# Side-chain substitutions in a nanobody against a DUF4286 family protein

The starting design was a 117-residue nanobody (VHH) directed at a DUF4286 family protein from Betaproteobacteria. Its structures and binding effects were all computed, and no variant was ever made or assayed.

Target: MKKFNFVVWSNPQPGTEEEYNAWYTNQHLADVLKVPGFVAAQRFKLAQAESALPGRYLAIYEMETDDPEAALAELFRRSGTAEMPLNAALDMNTISTALFAAITDKVAGGATTDLVSTKTSR

Starting nanobody: QVQLQESGGGLVQAGGSLRLSCAASGSTSDINLMGWYRQAPGKQRELVAVIFPSLGLYADSVKGRFTISRDNAKNTVYLQMDSLRPEDTAVYYCNATVGFEDRTEYWGQGTQVTVSS

Backbone model:
Amino acid sequence: MKKFNFVVWSNPQPGTEEEYNAWYTNQHLADVLKVPGFVAAQRFKLAQAESALPGRYLAIYEMETDDPEAALAELFRRSGTAEMPLNAALDMNTISTALFAAITDKVAGGATTDLVSTKTSR
Amino acid sequence: QVQLQESGGGLVQAGGSLRLSCAASGSTSDINLMGWYRQAPGKQRELVAVIFPSLGLYADSVKGRFTISRDNAKNTVYLQMDSLRPEDTAVYYCNATVGFEDRTEYWGQGTQVTVSS
Repeated sequence: MKKFNFVVWSNPQPGTEEEYNAWYTNQHLADVLKVPGFVAAQRFKLAQAESALPGRYLAIYEMETDDPEAALAELFRRSGTAEMPLNAALDMNTISTALFAAITDKVAGGATTDLVSTKTSR
Repeated sequence: QVQLQESGGGLVQAGGSLRLSCAASGSTSDINLMGWYRQAPGKQRELVAVIFPSLGLYADSVKGRFTISRDNAKNTVYLQMDSLRPEDTAVYYCNATVGFEDRTEYWGQGTQVTVSS
């Protein structure tokens, strides 16, 4: 199966950040992961004070599928229904999305390089 | 309520191009999907293209020839139709999906596209 990331930038409506985050984290991620082809999700908040990016919040969905358009079509079919209720705290007008195909496997860091340190002096 | 106003249909020769526009008005803040459907005489209405903000999905019969786009500030969706064929002849309908849990669909009145051979 092929691997993709479906990337969503979004914002809460003014004054609704707590409700928006509660809905997104506690309900929406699970609803999206029920769609065939979606295998993992992580949410992020902008860590900088200011940015030209389209949203202050980011969701990255990992997808494994041979037909990403069919998987996205099913996601869009469920969106705003009882299967995948949206929340009024979500600002629909500022959502931006993109689909990225993986062109590598994940490349792990964590091989420790042997460093000459002052503690060892050699 | 949402009202949809289509424009841009007409008569064109095979191989030609048309651009359809659909402007949404009314309670547009809750629109989550917009798209285009078409219906040829004696056939059922079929999906042509649908767009979630910034990402379009297409029927196989139009991939590579049609492009859907959306201007969120104007709540307007466009369908650029290139390399038109006689089998693209149909009434084209704009569609908008509104709501958070009880999704409601709105439809335009349709615009005729006729492709002559």

Residues are numbered sequentially along each chain, without an antibody numbering scheme. The nanobody's CDR2 loop lay across the target's helix around Phe76 and its strand at Thr97, while CDR3 followed the target loop from Ser79 to Ala88. CDR1 touched target Phe76 and Met92, and framework Lys63 formed a salt bridge with target Glu69.

Each step altered the nanobody's parent sequence, the best design so far, which was replaced only when a variant surpassed it.

## Step 1: Asn32→Phe

Asn32 in CDR1 rested against target Met92. With phenylalanine there, predicted affinity rose, and the substitution was kept. The ring retained Met92 and reached target Ser79 and Leu86, probably covering this largely nonpolar patch better than a small amide could.

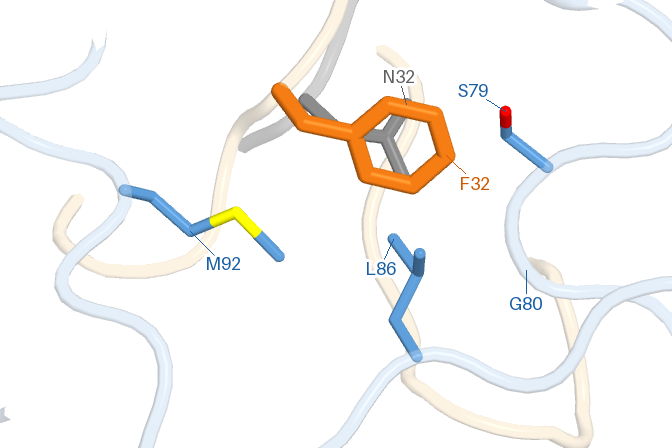
Asn32→Phe near target Ser79, Gly80, Leu86 and Met92, with the old side chain gray, the new one orange and target residues blue. Each close-up shows one of several predicted models, with close polar atoms joined by dashes; the description keeps to bonds found in a majority of the models.

## Step 2: Asp30→Ser

Asp30 in CDR1 only grazed target Met92. Serine left predicted affinity essentially unchanged and was not adopted. It made the same marginal contact, suggesting that the negative charge mattered little here.

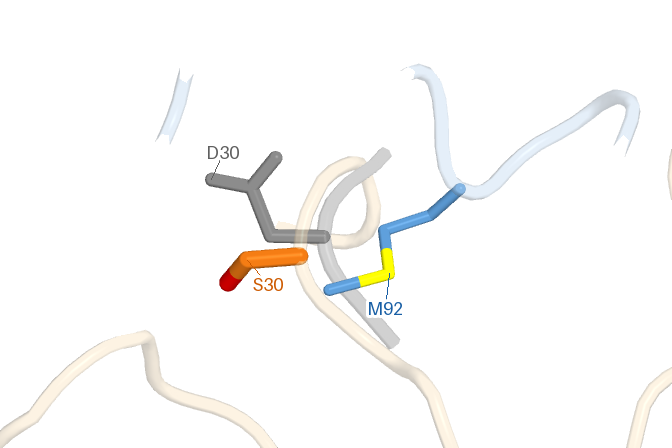
Asp30→Ser beside target Met92.

## Step 3: Glu101→Tyr

Glu101 in CDR3 lay against target Pro85. The tyrosine variant underperformed in silico. Its ring kept Pro85 and added target Ala82, so lost contact did not explain the result; a flexible, charged side chain may suit this loop surface better.

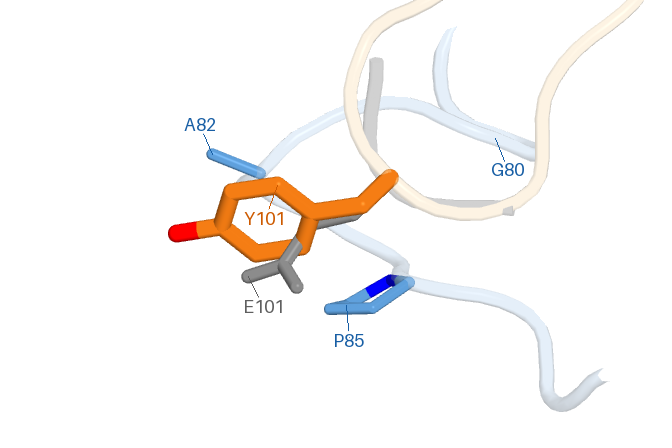
Glu101→Tyr with target Gly80, Ala82 and Pro85.

## Step 4: Phe100→Val

Phe100 in CDR3 shared a backbone hydrogen bond with target Leu86 and contacted Leu86, Asn87, Ala88 and Met92. Valine was predicted to impair binding. It kept these contacts except Met92, while binder Ser54 lost its bond to the backbone of target Thr97. The short, β-branched side chain may have fitted the loop poorly.

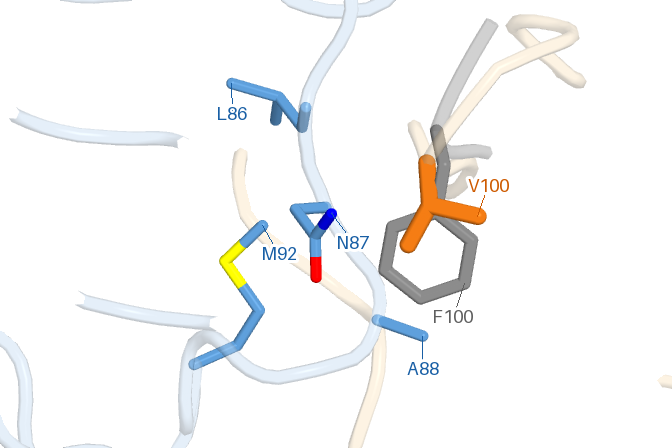
Phe100→Val with target Leu86, Asn87, Ala88 and Met92.

## Step 5: Ser54→Asn + Phe100→Tyr

Ser54 in CDR2 hydrogen-bonded to target Ser96 and Thr97, and Phe100 lay along target Leu86 to Ala88 and Met92. The pair outperformed the parent sequence in silico, and both were carried forward. Asn54 bonded to Thr97 alone, Tyr100 added a hydrogen bond to the backbone of target Leu90, and binder Phe52 gained a backbone bond to Thr97. Either substitution could have supplied the benefit.

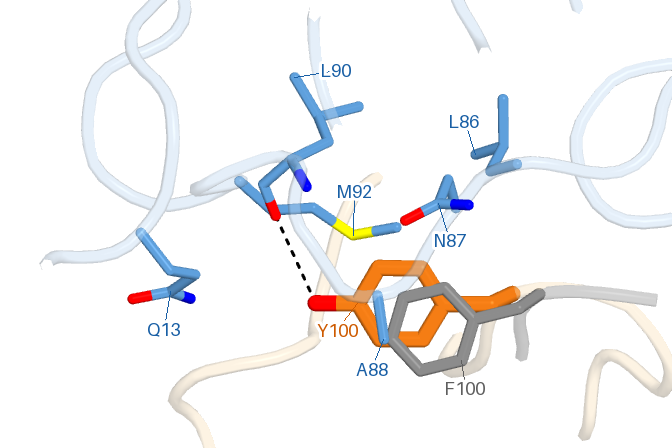
Phe100→Tyr with target Gln13, Leu86, Asn87, Ala88, Leu90 and Met92.

## Step 6: Leu57→Phe

Leu57 in CDR2 sat on the target helix, touching Glu69, Leu72, Ala73 and Phe76. Predicted affinity fell with phenylalanine. The ring lost Ala73, and binder Glu101 and Arg103 lost contact with target Pro85 and Gly80, respectively. A rigid ring probably followed the helix less closely than leucine.

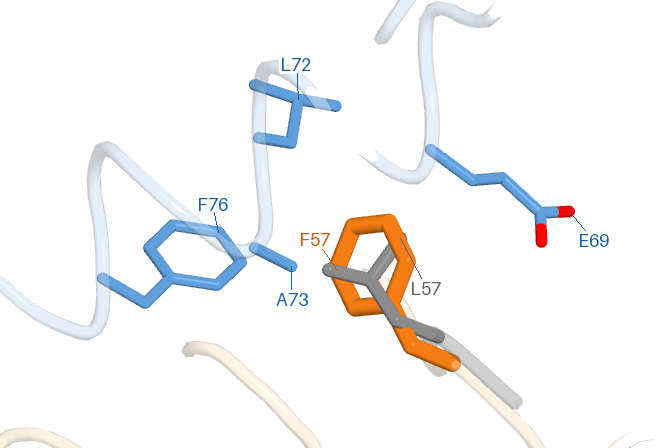
Leu57→Phe with target Glu69, Leu72, Ala73 and Phe76.

## Step 7: Pro53→Ala

Pro53 in CDR2 contacted target Ile95. Alanine was superior by the score and entered the parent sequence. It still touched Ile95, and binder Phe52 lost its backbone bond to target Thr97, so the contacts did not explain the gain. Removing proline's constraint may have relaxed the loop.

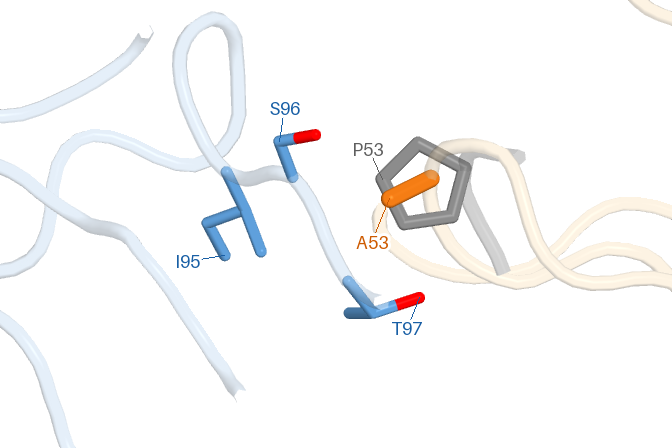
Pro53→Ala with target Ile95, Ser96 and Thr97.

## Step 8: Asp30→Ser + Tyr100→Leu

Asp30 brushed target Met92, while Tyr100 contacted target Leu86 to Ala88 and Met92 and bonded to the Leu90 backbone. Together the substitutions were predicted to improve binding, and both were retained. Ser30 made no lasting contact. Leu100 gave up Leu90 and Met92 but preserved the rest, including the Leu86 backbone bond. Serine's earlier neutrality pointed tentatively to leucine, perhaps a better shape for this loop.

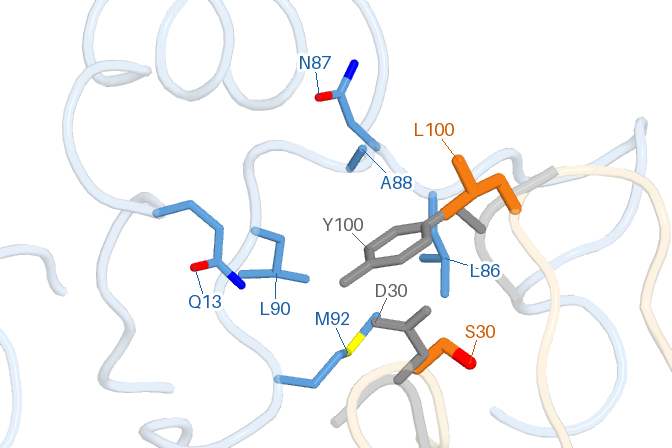
Tyr100→Leu + Asp30→Ser, with target Leu86, Asn87, Ala88, Leu90 and Met92.

## Step 9: Leu57→Phe

In the updated parent sequence, Leu57 still touched target Glu69, Leu72, Ala73 and Phe76. Phenylalanine was far inferior by the score. Ala73 contact disappeared again, although binder Glu101 gained a backbone bond to target Ala82. The repetition strengthened the inference that the ring fitted this helix poorly.

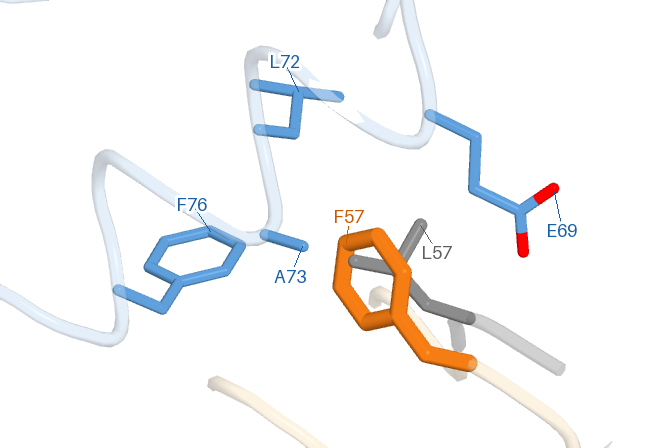
Leu57→Phe against target Glu69, Leu72, Ala73 and Phe76.

## Step 10: Leu100→Phe + Asp102→Leu

Leu100 lay along target Leu86 to Ala88, and Asp102, also in CDR3, shared a backbone hydrogen bond with target Gly80. This variant underperformed in silico. Phe100 regained target Met92, but Leu102 lost the bond and scarcely reached Gly80. That loss was a plausible cause, though neither substitution was isolated.

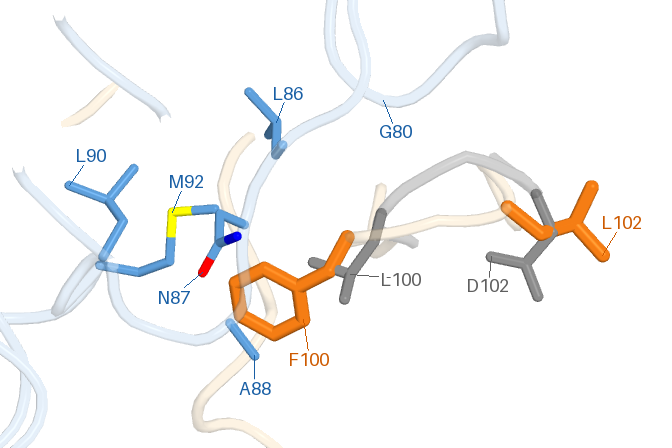
Leu100→Phe + Asp102→Leu with target Gly80, Leu86, Asn87, Ala88 and Met92.

## Step 11: Leu100→Phe + Glu101→Trp

Leu100 contacted target Leu86 to Ala88, and Glu101 rested on target Pro85. Predicted affinity fell sharply. Phe100 again reached target Met92, whereas Trp101 left Pro85 and only skimmed target Gly80, Thr81 and Ala82. Together with step 3, this suggested that aromatics suited position 101 poorly, although Phe100 may have contributed.

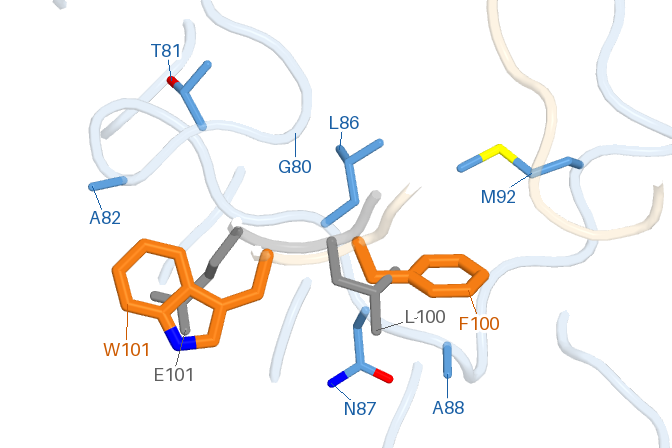
Leu100→Phe + Glu101→Trp with target Gly80, Thr81, Ala82, Leu86 and Met92.

## Step 12: Phe52→Met

Phe52 in CDR2 touched target Phe76, Ile95 and Thr97. Methionine performed about equally in silico, so phenylalanine stayed. Met52 kept only Phe76, which binder Val50 now also contacted, possibly compensating for the losses.

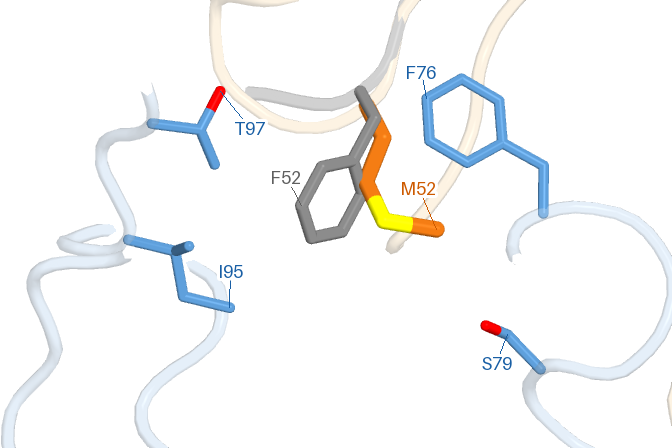
Phe52→Met with target Phe76, Ser79, Ile95 and Thr97.

## Step 13: Arg103→His

Arg103 in CDR3 hydrogen-bonded to the backbones of target Phe76, Arg77, Ser79 and Gly80 and lay against Arg77 and Thr81. Histidine was predicted to impair binding. It touched Gly80 and Thr81 but, of those bonds, kept only the one to Ser79. It probably lacked arginine's reach and array of donors for the carbonyls at the helix end.

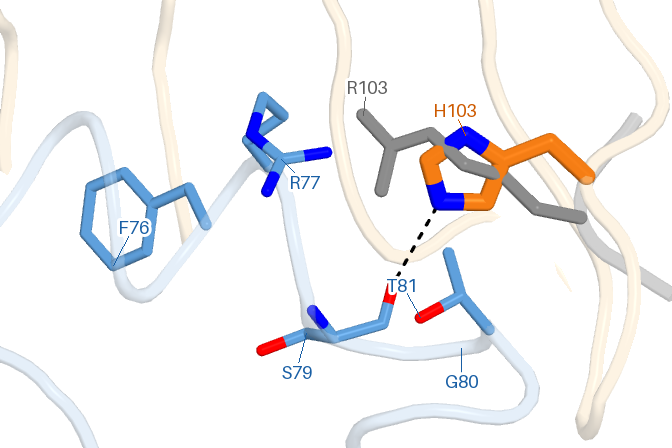
Arg103→His with target Phe76, Arg77, Ser79, Gly80 and Thr81.

## Step 14: Phe32→Met + Asn54→Ser

Phe32 covered target Ser79, Gly80, Leu86 and Met92, while Asn54 bonded to the backbone and side chain of target Thr97. The combination was inferior by the score. Met32 lost Gly80 and Met92, Ser54 bonded only to the Thr97 backbone, and binder Leu55 lost target Phe76. Thinner contact at either site could have been responsible.

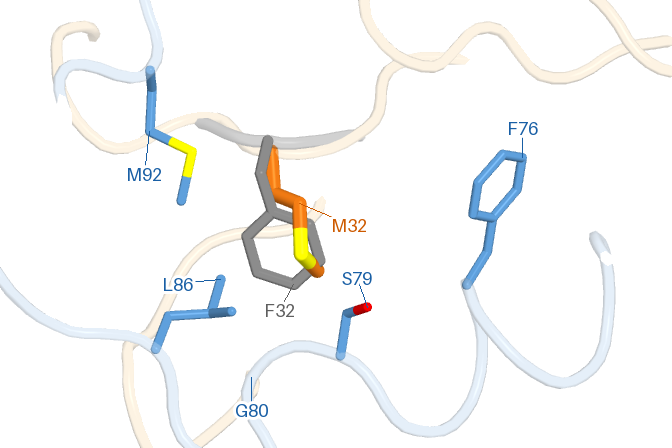
Phe32→Met with target Phe76, Ser79, Gly80, Leu86 and Met92.

## Step 15: Tyr58→Gln

Tyr58 in CDR2 had only fleeting contact with target Glu69. Glutamine made no clear difference to predicted affinity and was not kept. It remained equally peripheral, which probably explained the tolerance despite some shifted contacts elsewhere.

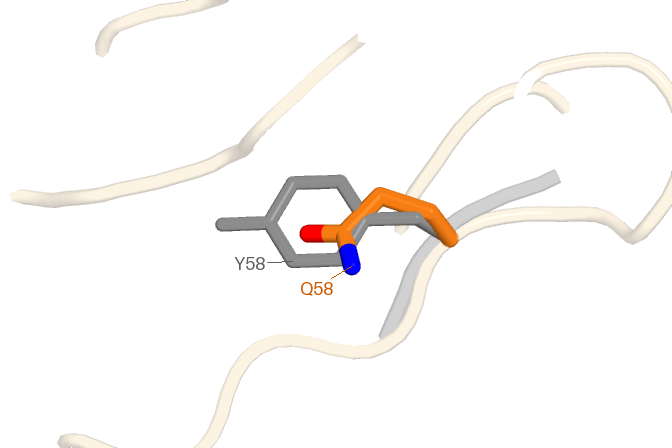
Tyr58→Gln, with no target residue near enough to draw.

## Step 16: Phe32→Ser + Ala53→Trp

Phe32 spanned target Ser79, Gly80, Leu86 and Met92, and Ala53 touched target Ile95. The variant underperformed by a wide margin in silico. Ser32 merely brushed Met92. Trp53 contacted Met92 and Ile95, but binder Phe52 lost Ile95 and Thr97. An uncovered patch and a crowded CDR2 were both plausible causes.

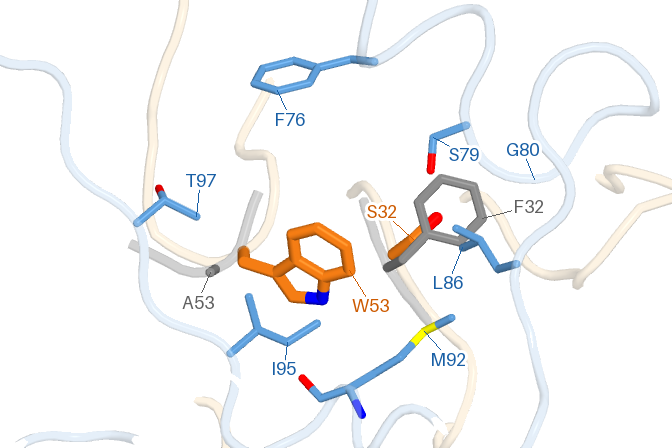
Phe32→Ser + Ala53→Trp with target Ser79, Gly80, Leu86, Met92, Ile95 and Thr97.

## Step 17: Thr104→Val

Thr104 in CDR3 made no persistent contact with the target. Predicted affinity held level with valine, and threonine remained. Val104 also stayed clear of the target, so exchanging a hydroxyl for a methyl group presumably mattered little.

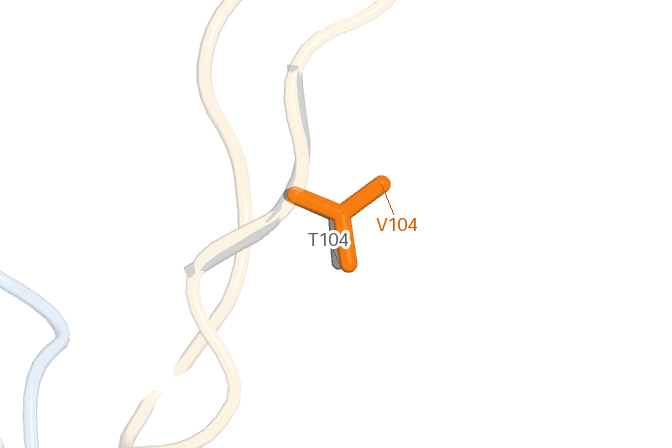
Thr104→Val, with no target residue close enough to show.

## Step 18: Phe52→Trp + Gly99→Pro

Phe52 contacted target Phe76, Ile95 and Thr97, while Gly99 in CDR3 grazed target Gly80 and Leu86. The pair was predicted to impair binding severely. Trp52 added target Phe6 and Val8, and Pro99 pressed against Leu86. However, binder Leu100 lost its backbone bond to Leu86, and binder Phe32 lost Gly80 and Leu86. Proline may have distorted CDR3, or tryptophan may have displaced the nanobody.

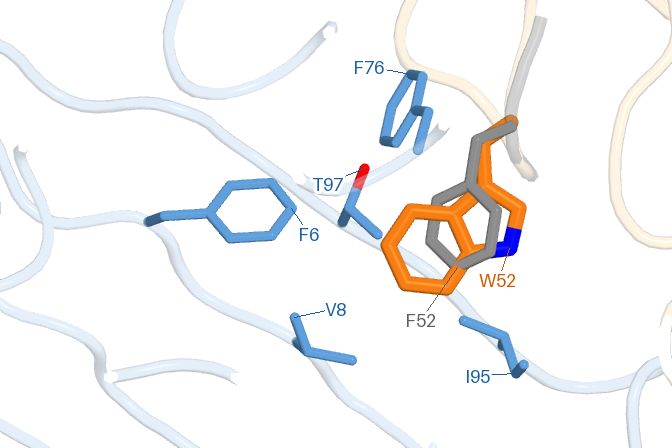
Phe52→Trp with target Phe6, Val8, Phe76, Ile95 and Thr97.

## The resulting design

The best design overall came from step 8 and carried Asp30→Ser + Asn32→Phe + Pro53→Ala + Ser54→Asn + Phe100→Leu. It far outperformed the starting design in silico, and its interface was predicted with confidence.

Final nanobody: QVQLQESGGGLVQAGGSLRLSCAASGSTSSIFLMGWYRQAPGKQRELVAVIFANLGLYADSVKGRFTISRDNAKNTVYLQMDSLRPEDTAVYYCNATVGLEDRTEYWGQGTQVTVSS

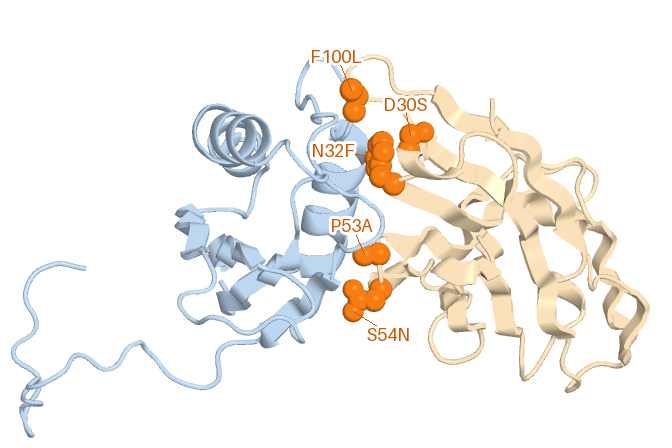
The final complex, with the target pale blue, the binder pale orange and side chains differing from the start as orange spheres.

## What the predictions favored

On the target helix around Phe76, the predicted interface relied on nonpolar binder residues: Leu33, Leu55, Leu57 and Phe52, for which methionine could substitute. Lys63 paired with target Glu69 but was never varied. Beside the target strand, the predictions favored small Ala53 against Ile95 and a hydrogen-bonding side chain, such as Asn54, at Thr97.

Along the target loop, they favored aromatic Phe32 over Leu86 and Met92, and CDR3 residues that preserved hydrogen bonds to the target backbone: Leu100 to Leu86, Asp102 to Gly80 and the long Arg103 to the helix end. Binder positions 30, 58 and 104 tolerated the changes tried.

The predictions argued against phenylalanine at binder position 57, valine at 100, aromatics at 101 and histidine at 103. Methionine or serine at 32, tryptophan at 52 or 53, proline at 99 and leucine at 102 also warranted caution, though they appeared only in pairs. Overall, close fit and intact backbone hydrogen bonds appeared to matter more than added bulk.